Target, a cytotoxic translational repressor of a toxin-antitoxin stability system from the DPANN group: MRIFFTKTSEKQISKLNLRFQDKILKTLEKFEIGEKVDLKKLKGKSDEYRIRVGGYRVILSIKDKDFLVTDVGKRENIYLIFL

Starting antibody Fv, with heavy (HC) and light (LC) chains each numbered sequentially: VH: QVQLVQSGAEVKKPGSSVKVSCKASGYTSSSFAIHWVRQAPGQGLEWMGVIYIYILLDDYNQRFKGRVTITADESTSTAYMELSSLRSEDTAVYYCARAESGVGGFAYWGQGTLVTVSS VL: DIVMTQTPLSLSVTPGQPASISCRSSRSVYSPFGNDRLHWYLQKPGQSPQLLIYKATNRDIGVPDRFSGSGSGTDFTLKISRVEAEDVGVYYCSQSYRYPYTFGQGTKLEIK

Predicted starting complex, target first:
Amino acid sequence: MRIFFTKTSEKQISKLNLRFQDKILKTLEKFEIGEKVDLKKLKGKSDEYRIRVGGYRVILSIKDKDFLVTDVGKRENIYLIFL
Amino acid sequence: QVQLVQSGAEVKKPGSSVKVSCKASGYTSSSFAIHWVRQAPGQGLEWMGVIYIYILLDDYNQRFKGRVTITADESTSTAYMELSSLRSEDTAVYYCARAESGVGGFAYWGQGTLVTVSS
Amino acid sequence: DIVMTQTPLSLSVTPGQPASISCRSSRSVYSPFGNDRLHWYLQKPGQSPQLLIYKATNRDIGVPDRFSGSGSGTDFTLKISRVEAEDVGVYYCSQSYRYPYTFGQGTKLEIK
């Protein structure tokens, strides 16, 4: 499978400290190769997932066996992550 | 440390099916993606497909046109590859393989399983 | 599918001499994670393939430092600075950028 990024998620990641950018990208690379990450399926739509990376949440949707990172944000920003 | 141990060699007739097992053992039993790669006699390596155990997602090389099915049993740390409608050109050594964190390439390979298809 | 093209397909090398193998991909294998999804394997006679170089330039654990990988995007090279008898076998490049994963044709290395 492959991981893609929306323009929104790229912008969100690019605003983070470089250490956090690296941590998020390394965690997503682990997920891409099939390693265990802090993954949770979101309630509602069956095609949405959340990966936790420290204090950050990465929102992904799955389509055609690929994953699209749609949002990245802190857990305190419930509006953006808590779907 | 991590070992991939495959089931033994098989002799099959054309039109039948074969199911090869790959048991992961060693330190990490965490659910990785298990890939299957085959090698016909005197030929190169051919990727067949993958299973992602964590999300129960599988994907296949279209060359096999739905003849291959890859499954896993997490409780036994075992992956399976089933190839149906066997042909003589399916005679090959079948390998299971696994990537390692941060590497991305296949750091672990099974010992291989020879499948011979003959009438 | 991404086609991986190796050259040469065979090498005959005097022990102690260098060897070089080229691998070209039909499209870039550079990932969004900042690395080339290009790997090198050695298959010794009668054995399973073994990883030598991952992500174009990184030696796997236990691989001697006489092996080095270079290149980016579509053009990659494996070099052996001094070939030894234990280096005999078939070398494969492979991409893990997009399914189906694909391999080069292999380069058979023999001792002269």

All structures and outcomes here were predicted by computation, and none was tested experimentally.

## Design 1

HC Ser101→Thr/LC Arg37→Tyr replaced a serine hydrogen-bonded to target Glu35 and an arginine salt-bridged to target Glu29 and Glu32. The predicted result was a looser binder than the starting incumbent. HC Thr101 kept its bond and reached target Lys30, while LC Tyr37 only hydrogen-bonded to target Glu32. Either replacement could have been responsible.

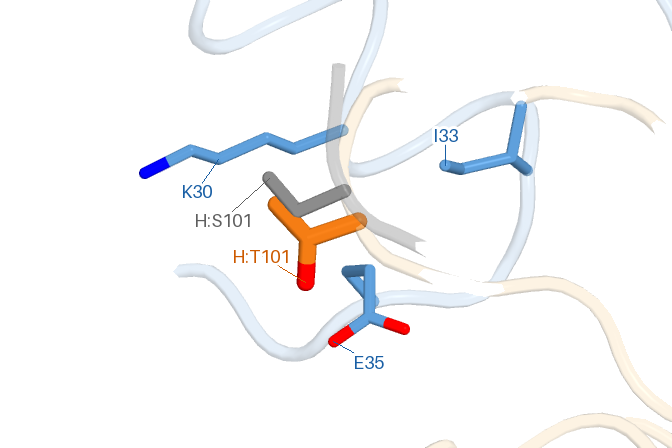
HC Ser101→Thr near target Lys30, Ile33 and Glu35, with the old side chain gray, the new one orange and target residues blue. Each close-up shows one of several predicted models, with close polar atoms joined by dashes; the description keeps to bonds found in a majority of the models.

## Design 2

HC Asp58→Trp/HC Ser101→Arg/HC Gly102→Leu/LC Lys55→Tyr altered residues that, respectively, hydrogen-bonded to target Lys65, hydrogen-bonded to Glu35, grazed Ile33 and Glu35, and salt-bridged Glu29. Predicted binding was sharply reduced. The complex could not be modelled reliably, so no contacts explained the drop, though the added bulk may not have fitted.

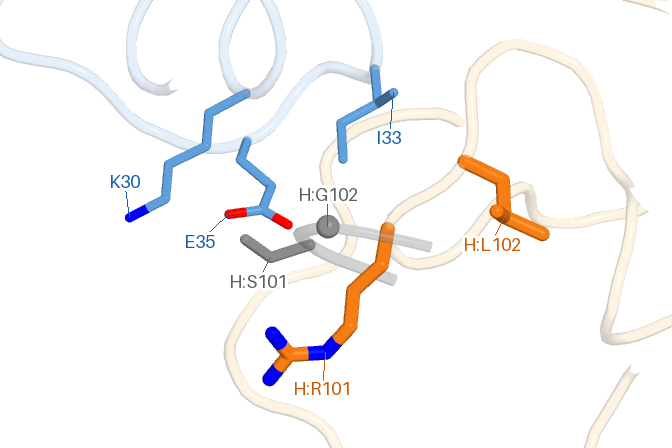
HC Ser101→Arg/HC Gly102→Leu near target Lys30, Ile33 and Glu35.

## Design 3

HC Tyr54→Phe removed the hydroxyl from a ring lying against target Lys36. The binder was predicted to bind with about unchanged strength, and the incumbent stayed. The new ring met target Phe31 and Leu39 instead, apparently an even trade.

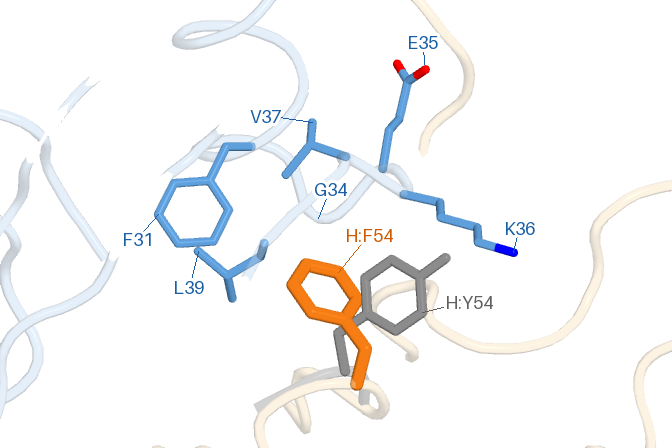
HC Tyr54→Phe near target Phe31, Lys36 and Leu39.

## Design 4

LC Tyr97→Leu/LC Arg98→Glu changed a tyrosine that grazed target Arg2 and an arginine pressed against that same positive residue. Predicted affinity increased, making this the incumbent. LC Leu97 remained peripheral, while LC Glu98 lay against target Arg2. Relief of charge repulsion was the likeliest reason, although neither replacement was tried alone.

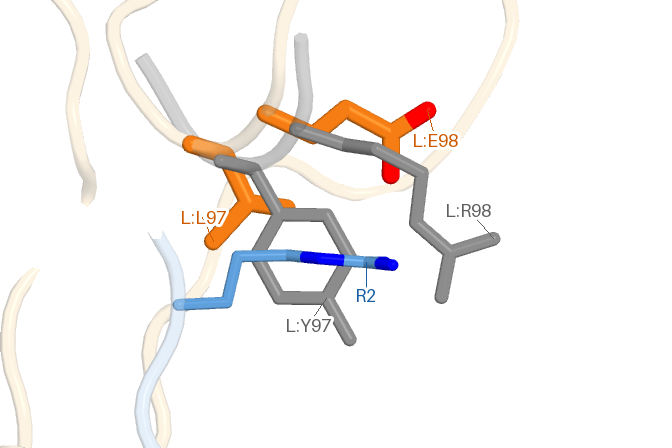
LC Tyr97→Leu/LC Arg98→Glu beside target Arg2.

## Design 5

In HC Ser30→Thr/HC Phe32→Ser/HC Tyr54→Thr/HC Asp59→Asn, both outgoing aromatics rested on target Lys36, with the tyrosine also reaching Leu39 and the Val37 backbone. The serine brushed target Lys36, and the aspartate met Lys65. The set was predicted to loosen binding relative to the incumbent. HC Ser32 still bonded to the target Gly34 backbone, but HC Thr54 lost steady contact, and HC Thr30 and Asn59 touched only lightly. Small polar side chains probably could not cover the same surface as the rings.

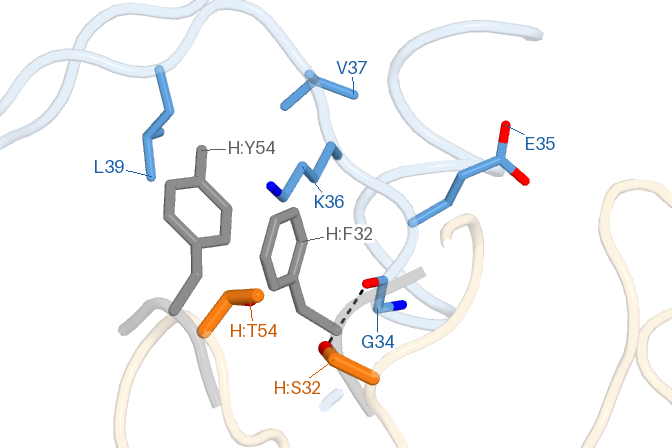
HC Phe32→Ser/HC Tyr54→Thr near target Gly34, Lys36, Val37 and Leu39.

## Design 6

HC Ser30→Gly/HC Tyr54→Pro/LC Phe33→Met/LC Glu98→Asp revisited the HC residues near target Lys36. The LC phenylalanine had nestled among target Ile3, Leu25, Leu28 and Glu29, and the glutamate against Arg2. Modelled binding was reduced. HC Gly30 and Pro54 made no lasting contact, and LC Met33 reached target Phe5 but lost Leu25. LC Asp98 salt-bridged target Arg2, but this seemingly could not offset the lost aromatic packing.

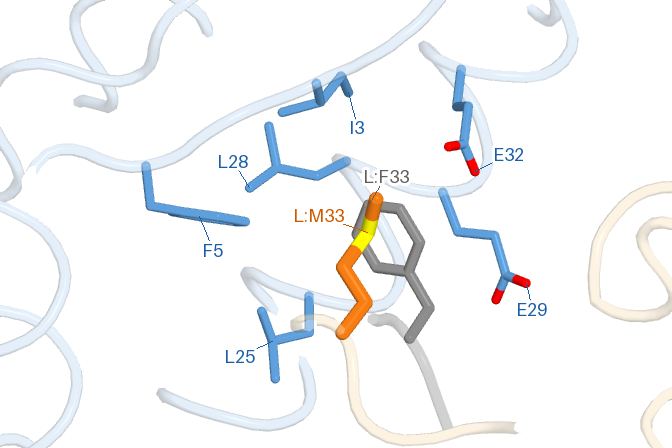
LC Phe33→Met among target Ile3, Phe5, Leu25, Leu28 and Glu29.

## Design 7

HC Ile55→Val/HC Gly104→Asp/LC Arg37→Leu/LC Glu98→Val replaced residues that, respectively, touched target Phe31, skimmed Ile33, salt-bridged Glu29 and Glu32, and lay against Arg2. This binder was predicted to bind far less strongly. HC Val55 kept its contact, but LC Leu37 and Val98 largely withdrew, and LC Asn35 lost its bond to target Glu29. HC Asp104 sat close to target Glu29 and Glu32, where repulsion plausibly did much of the harm.

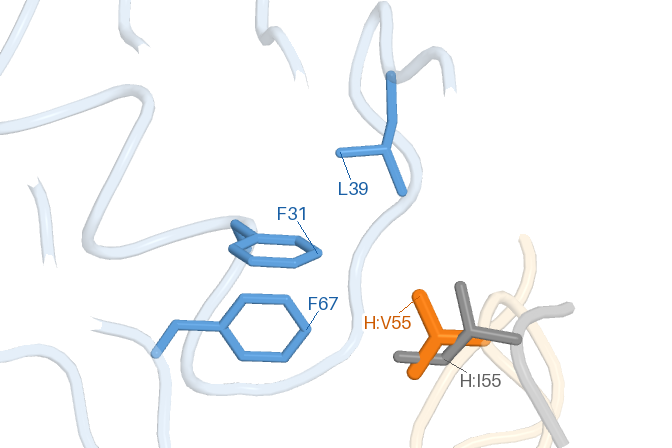
HC Ile55→Val near target Phe31, Leu39 and Phe67.

## Design 8

HC Tyr52→Ile replaced a ring that touched target Met1 and Gly34 and hydrogen-bonded to the backbone of Met1 and Glu32. Predicted affinity rose, and this became the incumbent. HC Ile52 kept the packing without the hydrogen bonds, and LC Leu97 settled against target Arg2. The contacts did not fully explain the gain; a smaller side chain may have let the surfaces seat better.

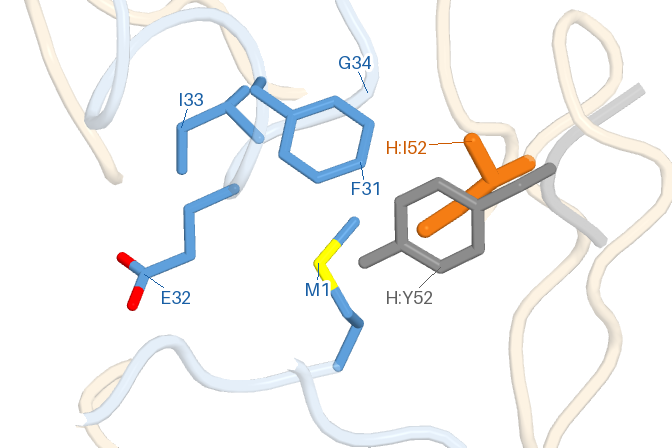
HC Tyr52→Ile near target Met1, Glu32 and Gly34.

## Design 9

HC Thr28→Pro changed a residue with no consistent target contact. The modelled binder was neither appreciably tighter nor looser, so the incumbent remained. The proline also stayed clear of the target, which probably explained the indifference.

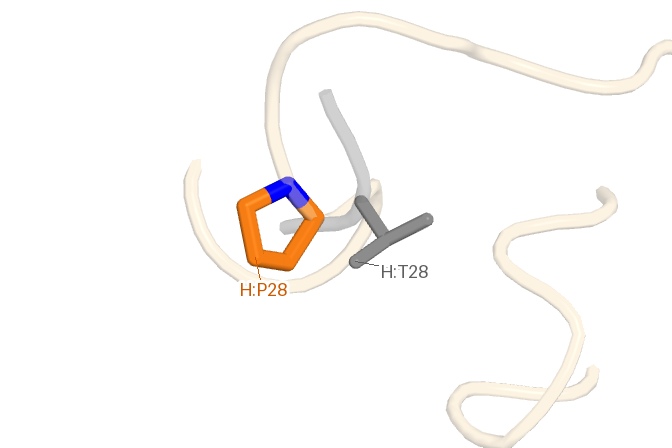
HC Thr28→Pro, with no target residue close enough to be drawn.

## Design 10

HC Ser31→His/HC Ala99→Ile/HC Glu100→Lys/LC Glu98→Gln replaced a serine backbone-bonded to target Glu35 and Lys36, an alanine and glutamate that skimmed target Ile33, and the salt-bridge partner of target Arg2. Predicted binding was essentially unchanged, and the set was dropped. HC His31 lost the backbone bonds and HC Lys100 stayed marginal, but HC Ile99 leaned on target Ile33 and LC Gln98 hydrogen-bonded to target Arg2. Gains and losses may have cancelled.

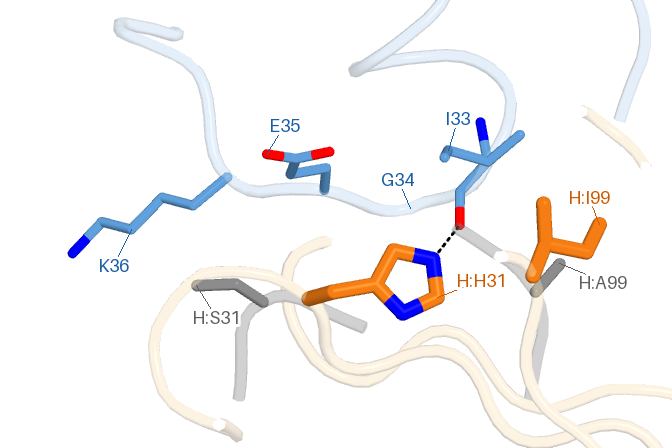
HC Ser31→His/HC Ala99→Ile near target Ile33, Glu35 and Lys36.

## Design 11

In HC Ile53→Leu/HC Tyr54→Phe/HC Gly104→Pro/LC Pro32→Val, the outgoing isoleucine had no steady partner. The tyrosine met target Lys36 and the Val37 backbone, the glycine grazed Ile33, and the proline rested on Phe5. The binder was predicted to bind more strongly and became the incumbent.

HC Phe54 now spanned target Phe31, Glu35, Lys36 and Leu39, while the other new residues kept their predecessors' roles. The backbones of HC Ala33 and Gly102 bonded to target Gly34 and Glu35, respectively, though LC Lys55 lost its bridge to target Glu29. The loops may have fitted better collectively, since HC Tyr54→Phe alone had been neutral in design 3.

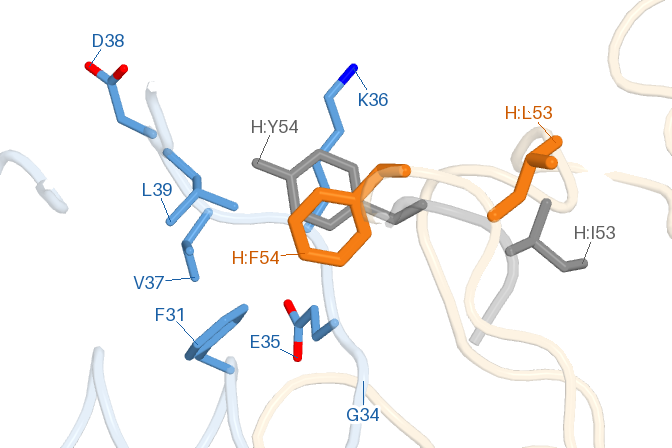
HC Ile53→Leu/HC Tyr54→Phe near target Phe31, Glu35, Lys36 and Leu39.

## Design 12

LC Phe33→Tyr/LC Leu97→Met altered the ring lodged among target Ile3, Phe5, Leu25, Leu28, Glu29 and Glu32, and the leucine against target Arg2. Predicted affinity decreased. LC Tyr33 lost target Ile3 and Phe5, LC Met97 only brushed target Arg2, and the backbone bond from HC Ala33 to target Gly34 disappeared. A hydroxyl was probably unwelcome in this largely nonpolar pocket, though its effect was not isolated.

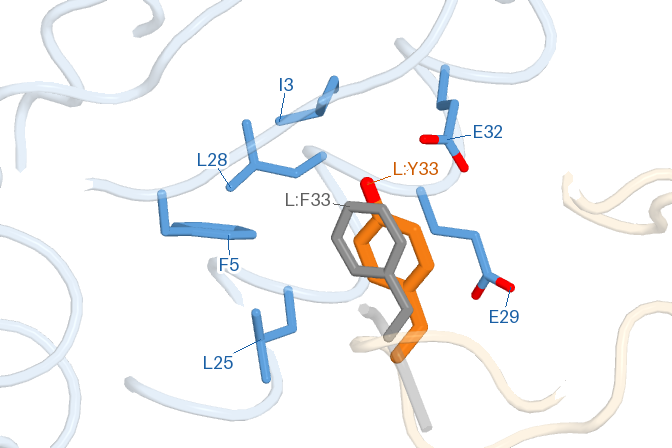
LC Phe33→Tyr among target Ile3, Phe5, Leu25 and Leu28.

## Design 13

LC Arg37→Leu on its own removed the partner of target Glu29 and Glu32. It left predicted binding about level with the incumbent and was not kept. The leucine scarcely reached target Glu32, while HC Ile55 picked up target Phe67. The salt bridges apparently contributed little, perhaps because water competed for the charges, so their loss alone was unlikely to explain designs 1 and 7.

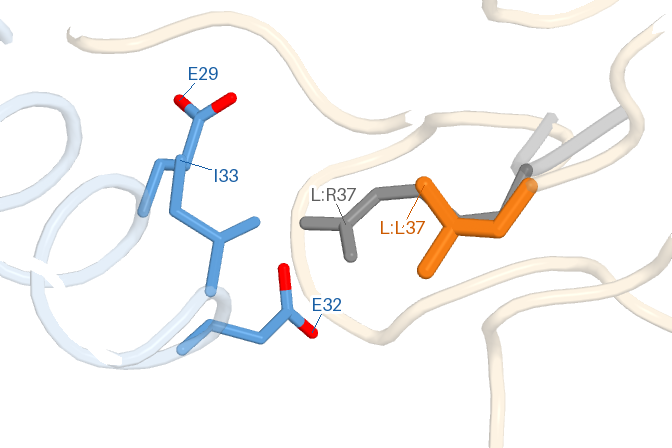
LC Arg37→Leu near target Glu29, Glu32 and Ile33.

## Design 14

HC Phe54→Leu/HC Asp58→Tyr/HC Asp59→Leu/LC Glu98→Ser replaced the ring spanning target Phe31, Glu35, Lys36 and Leu39, both aspartates beside target Lys65, and the glutamate bridging target Arg2. Modelled binding fell steeply. HC Leu54 kept only target Phe31 and Leu39. HC Leu59 met target Lys65, but HC Tyr58 lost the hydrogen bond there, and LC Ser98 hardly reached target Arg2. Losses at several separate sites probably added up.

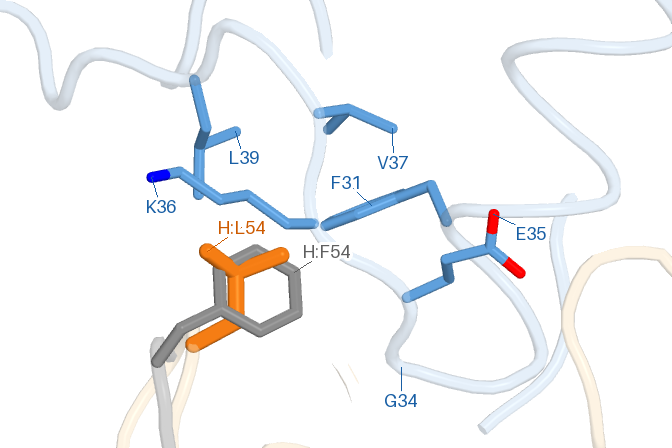
HC Phe54→Leu near target Phe31, Glu35, Lys36 and Leu39.

## Design 15

HC Thr28→Asn/HC Val103→Ile/LC Val32→Ile/LC Leu97→Tyr changed a threonine away from the interface and residues that, respectively, skimmed target Ile33, rested on Phe5 and met Arg2. The binder was expected to bind with much the same strength, and the incumbent stood. Contacts persisted, with LC Tyr97 adding a hydrogen bond to target Arg2. That the tyrosine could return without evident cost suggested LC Glu98 had driven the gain in design 4.

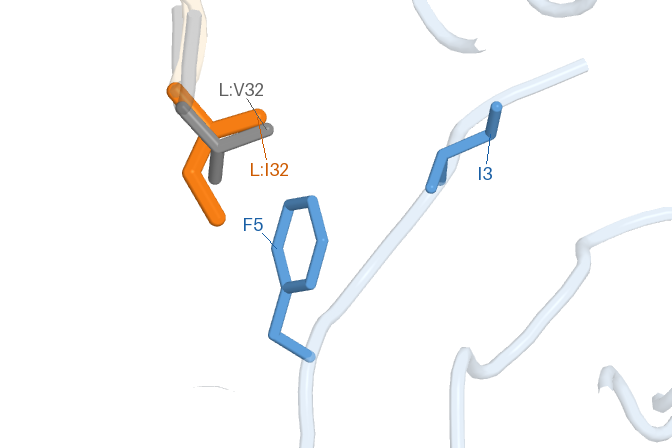
LC Val32→Ile beside target Ile3 and Phe5.

## Design 16

HC Asp59→Trp/HC Gly102→Glu/LC Asn35→Lys/LC Tyr99→Val replaced an aspartate grazing target Lys65 and residues hydrogen-bonded, respectively, to target Glu35, Glu29 and the Met1 backbone. Predicted affinity dropped greatly. HC Trp59 spread across target Met1, Lys65 and Phe67, and LC Val99 traded target Met1 for Lys65. HC Glu102 and LC Lys35 found no steady partner, and HC Phe32, Ala33 and Leu57 lost contacts. The binder may have shifted, giving up more than the tryptophan added.

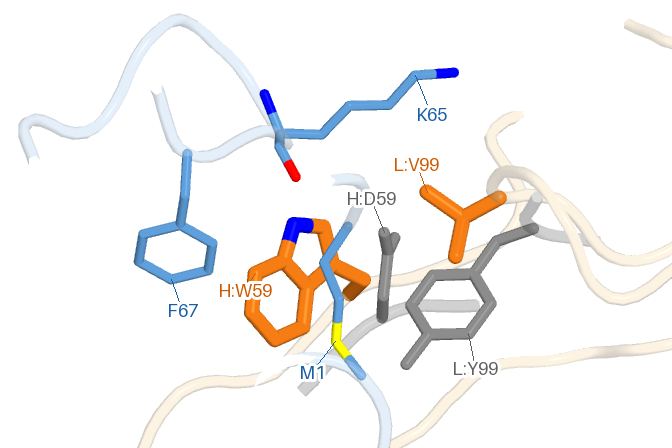
HC Asp59→Trp/LC Tyr99→Val near target Met1, Lys65 and Phe67.

## Overall result

Design 11 was the best, predicted to bind far better than the start through a confidently modelled interface. It carried HC Tyr52→Ile/HC Ile53→Leu/HC Tyr54→Phe/HC Gly104→Pro/LC Pro32→Val/LC Tyr97→Leu/LC Arg98→Glu.

Its sequence: VH: QVQLVQSGAEVKKPGSSVKVSCKASGYTSSSFAIHWVRQAPGQGLEWMGVIILFILLDDYNQRFKGRVTITADESTSTAYMELSSLRSEDTAVYYCARAESGVPGFAYWGQGTLVTVSS VL: DIVMTQTPLSLSVTPGQPASISCRSSRSVYSVFGNDRLHWYLQKPGQSPQLLIYKATNRDIGVPDRFSGSGSGTDFTLKISRVEAEDVGVYYCSQSLEYPYTFGQGTKLEIK

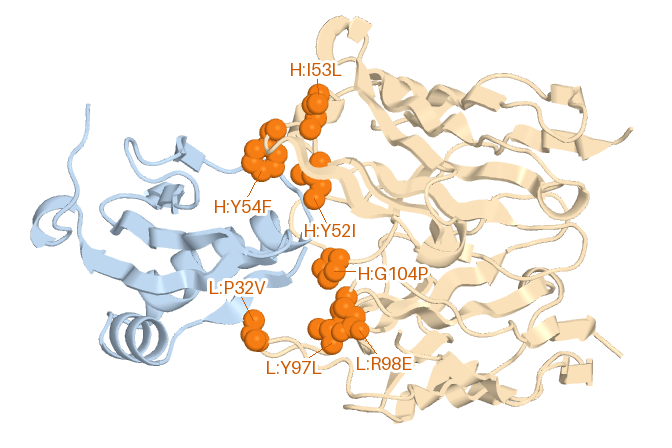
The whole final complex, with the target pale blue, the binder pale orange and side chains differing from the start as orange spheres.

The predictions favored an aromatic ring on each chain: LC Phe33 in the pocket around target Ile3, Phe5, Leu25 and Leu28, and HC Phe54 across target Phe31, Lys36 and Leu39. They preferred isoleucine to tyrosine at HC 52, beside target Gly34. Opposite target Arg2, they favored glutamate at LC 98 over arginine, with glutamine apparently tolerated.

The best design also kept small residues at HC 31, 33, 101 and 102, hydrogen-bonded along target Gly34 to Lys36. LC Tyr99 held target Met1, LC Asn35 bonded to target Glu29, and HC Asp58 to target Lys65. HC 28 and LC Arg37 appeared to matter little.

Mostly on the evidence of combined replacements, the predictions argued against like charges near target Arg2, Glu29 or Glu32, nonaromatic residues at HC 54, tyrosine or methionine at LC 33, and larger side chains in place of HC Gly102.